# Nanobody mutations at the helical face of a Chloroflexota response regulatory domain

The target is a response regulatory domain-containing protein from Chloroflexota, and the chain used here may be one domain of a larger protein. The binding site is a largely helical surface where hydrophobic side chains lie beside lysine and arginine. The binder is a 112-residue nanobody (VHH).

Target sequence: MVAWNSSGANKMQNILVISKDEEMLNVWTTFFREKNYQVICEKNPNEGLQTSRLLTPALIIIDLDLSQSEYLEFCRQIRSTTNGSILVLASKNNESDISNYYQVGADELITKPVNPMAVLIKAITRLARQEWITPRKEVVQVHV

Starting nanobody sequence: EVQLVESGGGLVQAGGSLRLSCVASGIITDSDIMAWYRQPPGNERDWVATIYEQYTDYADSVKGRFTVSRDNAKNTLYLQMNSLEPEDTATYYCWDIWRDIWGQGTLVTVSS

This is the structural model for those sequences.
């Protein structure tokens, strides 16, 4: 586990992206890998949840096409695996939808359609804030 | 080596406006990710706004009232603060995120 702002160059934190949108994935993975993050991409919720348990990522971007009830339950499950930031991309969000996502532990809810660069700036901001405030979660770490 | 210097802080009545500046001693470009943070008296630093290229994002508490912008010709980052509230009282810092360089801060006091 490494902190990006303490050594100035060591950014070995894990980012998990759970999405089937290859165009958005390409933007995010290209940027974060150039900044020395390890980016893991999963295309379905079950694999995403298992990867989150194993790696306890500092950031998780969730971009799935699920019903709202399935999405909320998935967010609750992901929240239980990590103290990292959870960004959720979803369509058709009214005010009660927004509140429900935050109640289950999402840190950001982003309404699609959205420019992948706008998601990127939120992700960077969240990663930077973690370096200032939150101790790393160690509970579900599987050995390397 | 880049240094960041904030200015423009001061005392202002609630409902008023201020514009903060952050001048870099070296070249900053659109590829730099810059942010404004604030530290209320006796509290932790809170995120205010981030700018990267043309994209901006804001904390919910300041959205619609604050605007971050960049002037490449002057090598300067700005924070326009409108409709100020006593809760906005804080020392405001600019931060170059990837270089991990902070300015010294500028104090904003909003009286009721």

All structures and binding outcomes described here come from computational prediction, not from measurement. Residues are numbered sequentially along each chain, not by an antibody numbering scheme.

In the starting model, the nanobody's CDR2 loop lies along the target from Asn115 to Thr125, while CDR1 meets target Phe31 and Ile124. CDR3 reaches from the target's N-terminal segment to its Trp132, and framework residues contact target Thr125, Arg129 and Trp132. Each variant is built on and compared with the baseline, meaning the best design up to that point. Mutations always refer to the nanobody.

## CDR2 and CDR3 along the target helices

Asp57Leu + Asp100Asn removes two negative charges. In the baseline, Asp57 of CDR2 forms a salt bridge with target Lys122, and Asp100 of CDR3 rests against target Asn5. The pair is predicted to impair binding severely, and the model cannot place the variant reliably. Leucine cannot pair with a lysine's charge, so loss of the salt bridge is a plausible cause, although the two mutations are not separated.

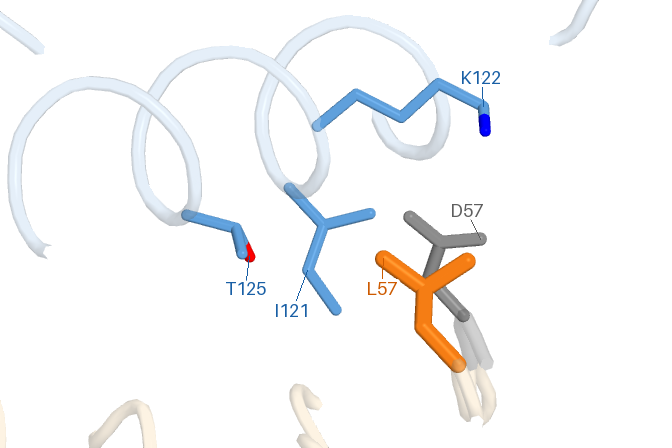
Asp57Leu near target Ile121, Lys122 and Thr125, with the old side chain in gray, the new one in orange and target residues in blue. Each close-up shows one of several predicted models, with close polar atoms joined by dashes; the text counts only contacts that most of the models share.

Tyr52Asp replaces a CDR2 ring that lies against target Phe31, Met117 and Ile121. This single mutation is predicted to be highly damaging, with no dependable binding geometry. Aspartate probably covers too little of this hydrophobic patch, and burying its charge there would be costly.

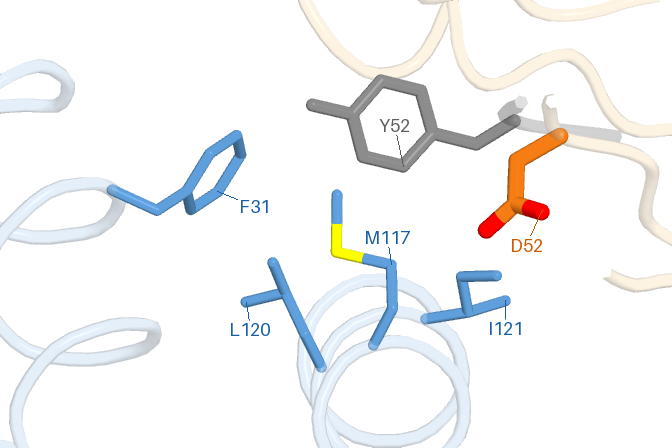
Tyr52Asp with target Phe31, Met117, Leu120 and Ile121.

Ile97Tyr enlarges a CDR3 side chain that touches target Trp4 and Ile124. Binding is predicted to suffer, and the variant's position on the target is uncertain. The space may suit a compact, branched side chain better than a long aromatic one.

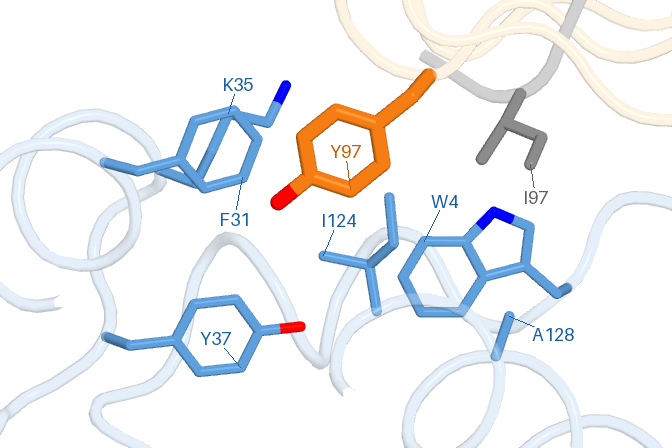
Ile97Tyr among target residues including Trp4, Phe31, Ile124 and Ala128.

Ile51Val + Ile97Leu makes two conservative changes, at a CDR2 residue that only grazes target Ile121 and at the same CDR3 contact with target Trp4 and Ile124. The combination is predicted to impair binding and yields no trustworthy complex. Leucine has the size of isoleucine but branches farther from the backbone, so shape may matter at position 97. The shortened residue 51 could also be responsible.

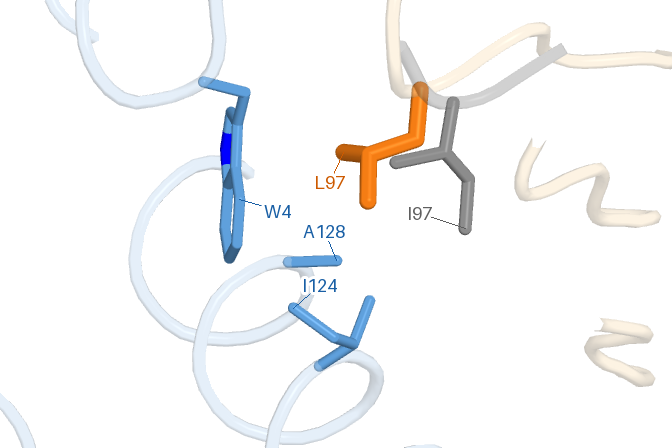
Ile97Leu beside target Trp4, Ile124 and Ala128.

Thr50Gln alters a CDR2 residue that sits against target Ile121 and hydrogen bonds to target Thr125. The change is predicted to be very damaging, leaving the binding mode unresolved. Glutamine can also form hydrogen bonds, but it is probably too long for a spot where threonine fits close to the helix.

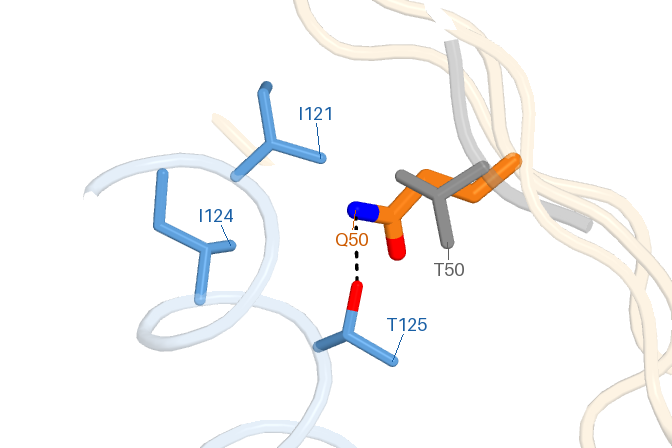
Thr50Gln facing target Ile121, Ile124 and Thr125.

Asp57Tyr + Asp100Phe puts aromatic rings in place of the aspartates that meet target Lys122 and Asn5. Predicted binding falls sharply, and no reliable arrangement emerges. As with leucine at position 57, the charge pairing with Lys122 is no longer possible, and added bulk apparently does not compensate. A contribution from position 100 remains possible.

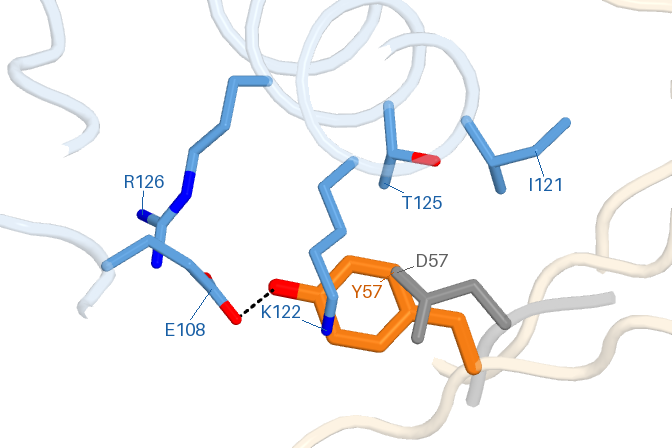
Asp57Tyr with nearby target residues including Ile121, Lys122, Thr125 and Arg126.

## The CDR2 turn and its neighbors

Gln54Gly removes a CDR2 side chain that has no persistent contact with the target. The mutation is predicted to improve binding, and this variant becomes the baseline. Gly54 makes no lasting contact either, so direct interactions do not explain the gain. Glycine allows backbone angles that other residues disfavor and may ease the turn between Tyr52 and Tyr55.

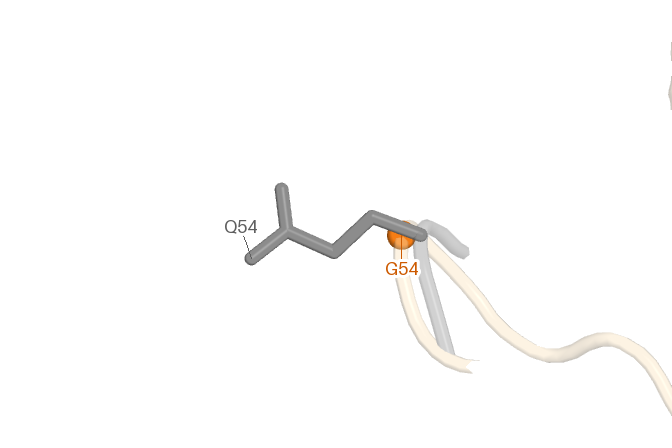
Gln54Gly, with no target residue near enough to be drawn.

Tyr52Ser + Asp100Thr again changes the ring that covers target Phe31, Met117 and Ile121, along with Asp100, which has no stable target contact in this baseline. The variant is predicted to impair binding greatly and cannot be positioned with confidence. Serine is uncharged but small, so the result is consistent with a need for hydrophobic coverage at position 52, though the second mutation may contribute.

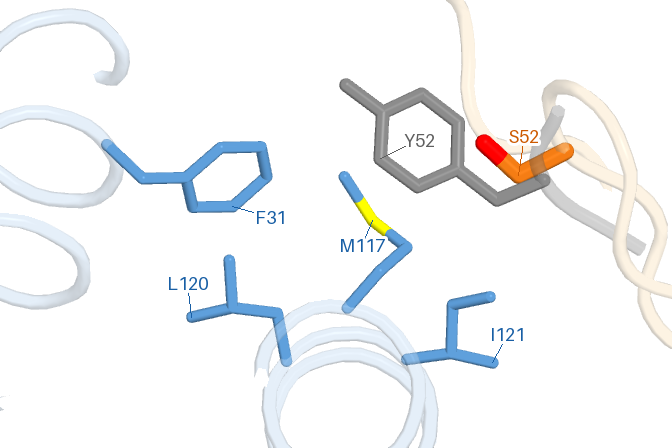
Tyr52Ser opposite target Phe31, Met117, Leu120 and Ile121.

Glu53Leu + Tyr55Gly changes both neighbors of Gly54. Glu53 only brushes target Met117, whereas Tyr55 hydrogen bonds to target Asn115 and lies against that residue, Met117 and Ile121. Together the mutations are predicted to be strongly damaging, and the model settles on no clear complex. Loss of the ring is the likelier cause, and consecutive glycines may also leave the loop too flexible.

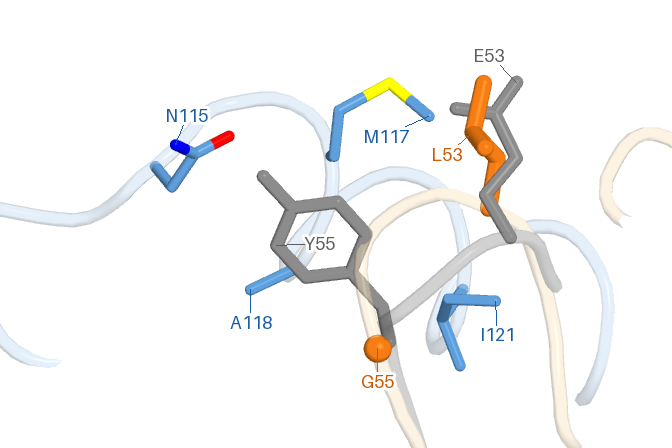
Tyr55Gly and Glu53Leu, with the variant laid onto the earlier design's pose, near target Asn115, Met117, Ala118 and Ile121.

Tyr55Phe + Arg99His removes the hydroxyl from that same ring and replaces a CDR3 arginine that has no regular target partner. The pair is predicted to be tolerated, with binding essentially unchanged, and the baseline is retained. Phe55 still touches target Asn115 and Met117 but loses the hydrogen bond and the Ile121 contact, while His99 remains unengaged. The ring at position 55 therefore seems to matter more than its hydroxyl.

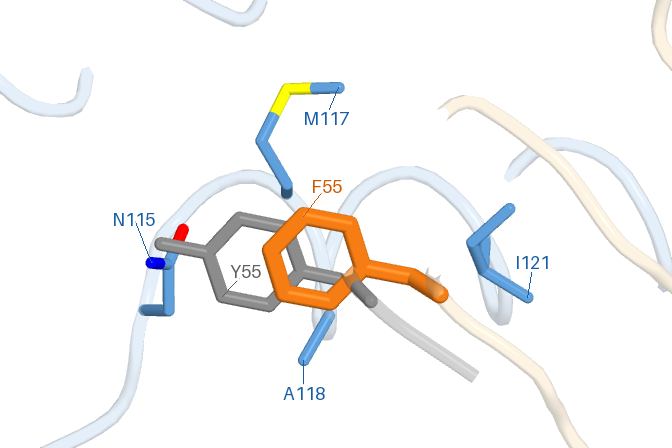
Tyr55Phe alongside target Asn115, Met117, Ala118 and Ile121.

## CDR1 at the hydrophobic patch

Ile33Phe + Ile97Pro changes the CDR1 residue that contacts target Phe31 and Ile124, and the CDR3 residue that now rests on target Ala128. A large loss of binding is predicted, with no credible placement of the nanobody. Phenylalanine may crowd the patch, while proline restricts the backbone and could distort CDR3. Either or both could account for the result.

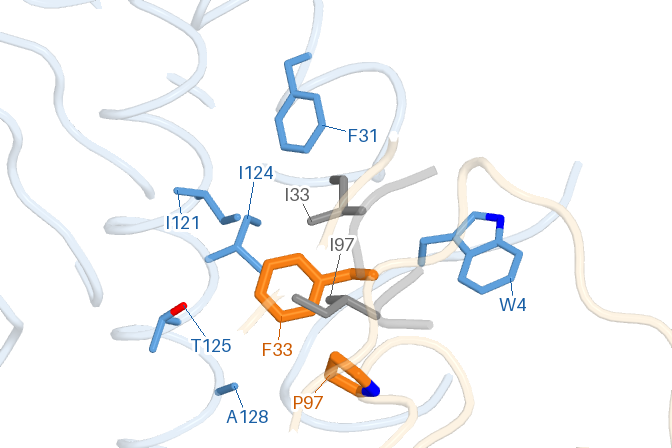
Ile33Phe and Ile97Pro among target residues including Trp4, Phe31, Ile124 and Ala128.

Ser31Asp + Ile33Val adds a charge at a CDR1 position without a consistent target contact and shortens the side chain on target Phe31 and Ile124. This combination is predicted to be advantageous, and both mutations enter the baseline. Val33 keeps both partners, and Asp31 gains no steady one. The nanobody shifts, bringing its Asp57 against target Ile121. The smaller valine may let the surfaces settle together more easily, but neither mutation can be credited alone.

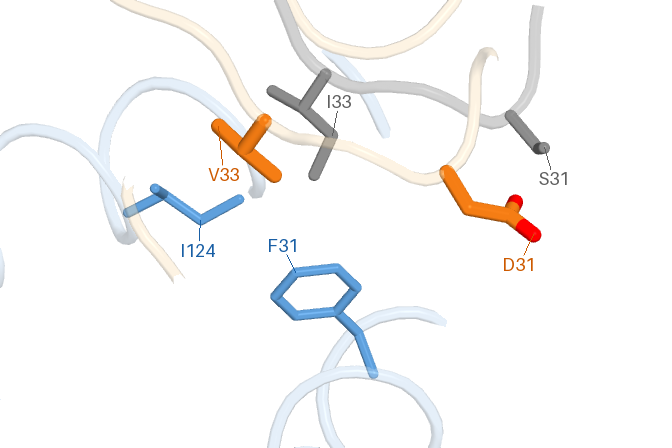
Ile33Val and Ser31Asp with target Phe31 and Ile124.

Val33Phe + Glu53Gln enlarges that contact with target Phe31 and Ile124 and neutralizes the glutamate at the edge of target Met117. The variant is predicted to impair binding. Phe33 touches target Ile121 and Ile124 but not Phe31, and Gln53 still only skims Met117. The nanobody moves, separating its Tyr52 from target Leu120, its Asp57 from target Ile121 and its Trp98 from target Tyr37. These losses suggest that a bulky residue 33 displaces the surrounding loops.

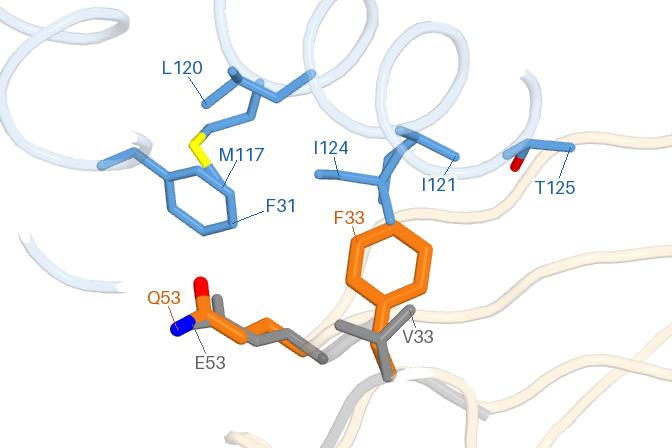
Val33Phe and Glu53Gln near target residues including Phe31, Met117, Ile121 and Ile124.

## Aromatic contacts of CDR2 and CDR3

Tyr52Phe + Asp57Gly takes the hydroxyl off the ring lying on target Phe31, Met117 and Leu120, and removes the side chain that touches target Ile121 and pairs with Lys122. The predicted effect is severely damaging, and the complex is poorly defined. Because the ring survives, the missing salt bridge is a reasonable suspect, as in the other variants at position 57. A role for the tyrosine hydroxyl is not excluded.

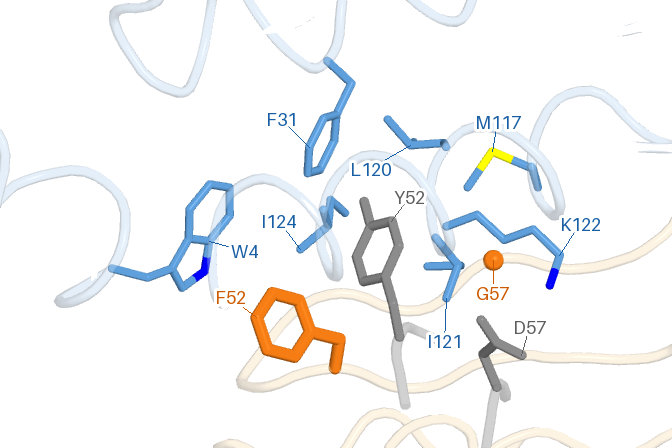
Tyr52Phe and Asp57Gly with target residues including Phe31, Met117, Leu120, Ile121 and Lys122.

Glu53Gln + Trp98Phe neutralizes the marginal contact with target Met117 and shrinks a CDR3 ring that meets target Phe31, Lys35, Tyr37 and Ile124. The pair is predicted to improve binding and is carried into the baseline. Phe98 keeps these partners except Tyr37, Gln53 stays peripheral, and a shift of the nanobody takes its Asp57 off target Ile121. The contacts offer no obvious explanation, although the smaller ring may fit more comfortably. Glu53Gln occurs in both a favored and a disfavored variant, so its own effect is unresolved.

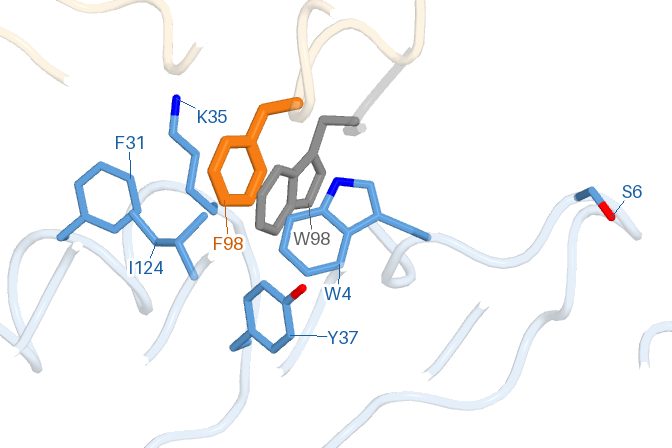
Trp98Phe among target residues including Phe31, Lys35, Tyr37 and Ile124.

Thr50Phe + Tyr52Ile changes the threonine that touches target Ile121 and hydrogen bonds to Thr125, and the tyrosine spanning target Phe31, Met117, Leu120 and Ile121. These mutations are predicted to impair binding heavily, and no convincing pose results. Phenylalanine adds bulk at position 50 and cannot make the hydrogen bond, while isoleucine lacks the broad face of a ring. Both may contribute.

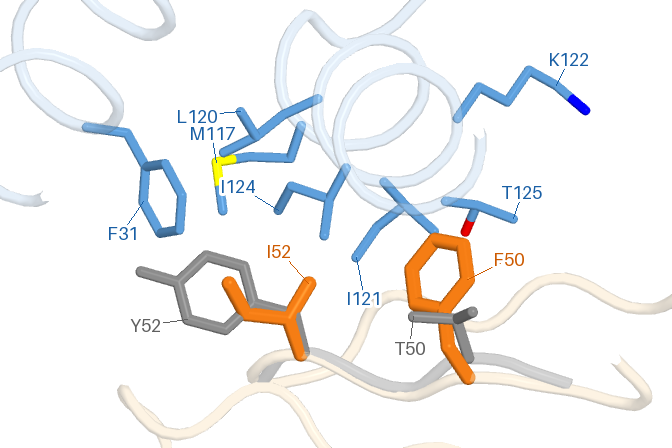
Tyr52Ile and Thr50Phe, with the variant laid onto the earlier design's pose, near target residues including Phe31, Met117, Ile121 and Thr125.

## The resulting interface

The best design overall carries Ser31Asp + Ile33Val + Glu53Gln + Gln54Gly + Trp98Phe. It is predicted to bind far better than the starting nanobody, and its interface is modelled with confidence.

Final nanobody sequence: EVQLVESGGGLVQAGGSLRLSCVASGIITDDDVMAWYRQPPGNERDWVATIYQGYTDYADSVKGRFTVSRDNAKNTLYLQMNSLEPEDTATYYCWDIFRDIWGQGTLVTVSS

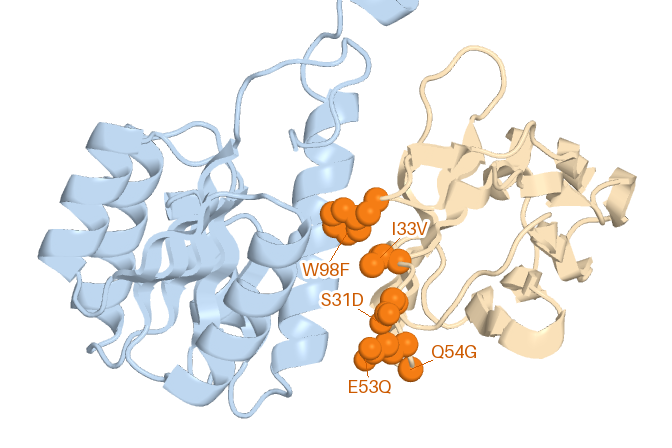
The whole final complex, with the target in pale blue, the nanobody in pale orange and side chains that differ from the start as orange spheres.

The predictions favor a binder that covers the hydrophobic patch of target Phe31, Met117, Leu120, Ile121 and Ile124 with closely fitted side chains. On the nanobody, that means tyrosine at 52, an aromatic ring at 55, a small branched residue such as valine at 33, and phenylalanine at 98, with the last two supported only by paired mutations. Ile97 and Trp95 cover target Ala128. In the framework, Trp47 lies on target Thr125 and Arg129, while the nanobody's Tyr37, Arg45 and Trp102 meet target Trp132. These tryptophans and framework residues are not varied, so their importance is untested.

The models also favor keeping Thr50 for its hydrogen bond to target Thr125 and Asp57 for its salt bridge with target Lys122, with glycine at 54 in the turn. They disfavor bulky residues at 33, 50 and 97, small or charged residues at 52, and variants that lose the ring at 55, the charge at 57 or the isoleucine at 97.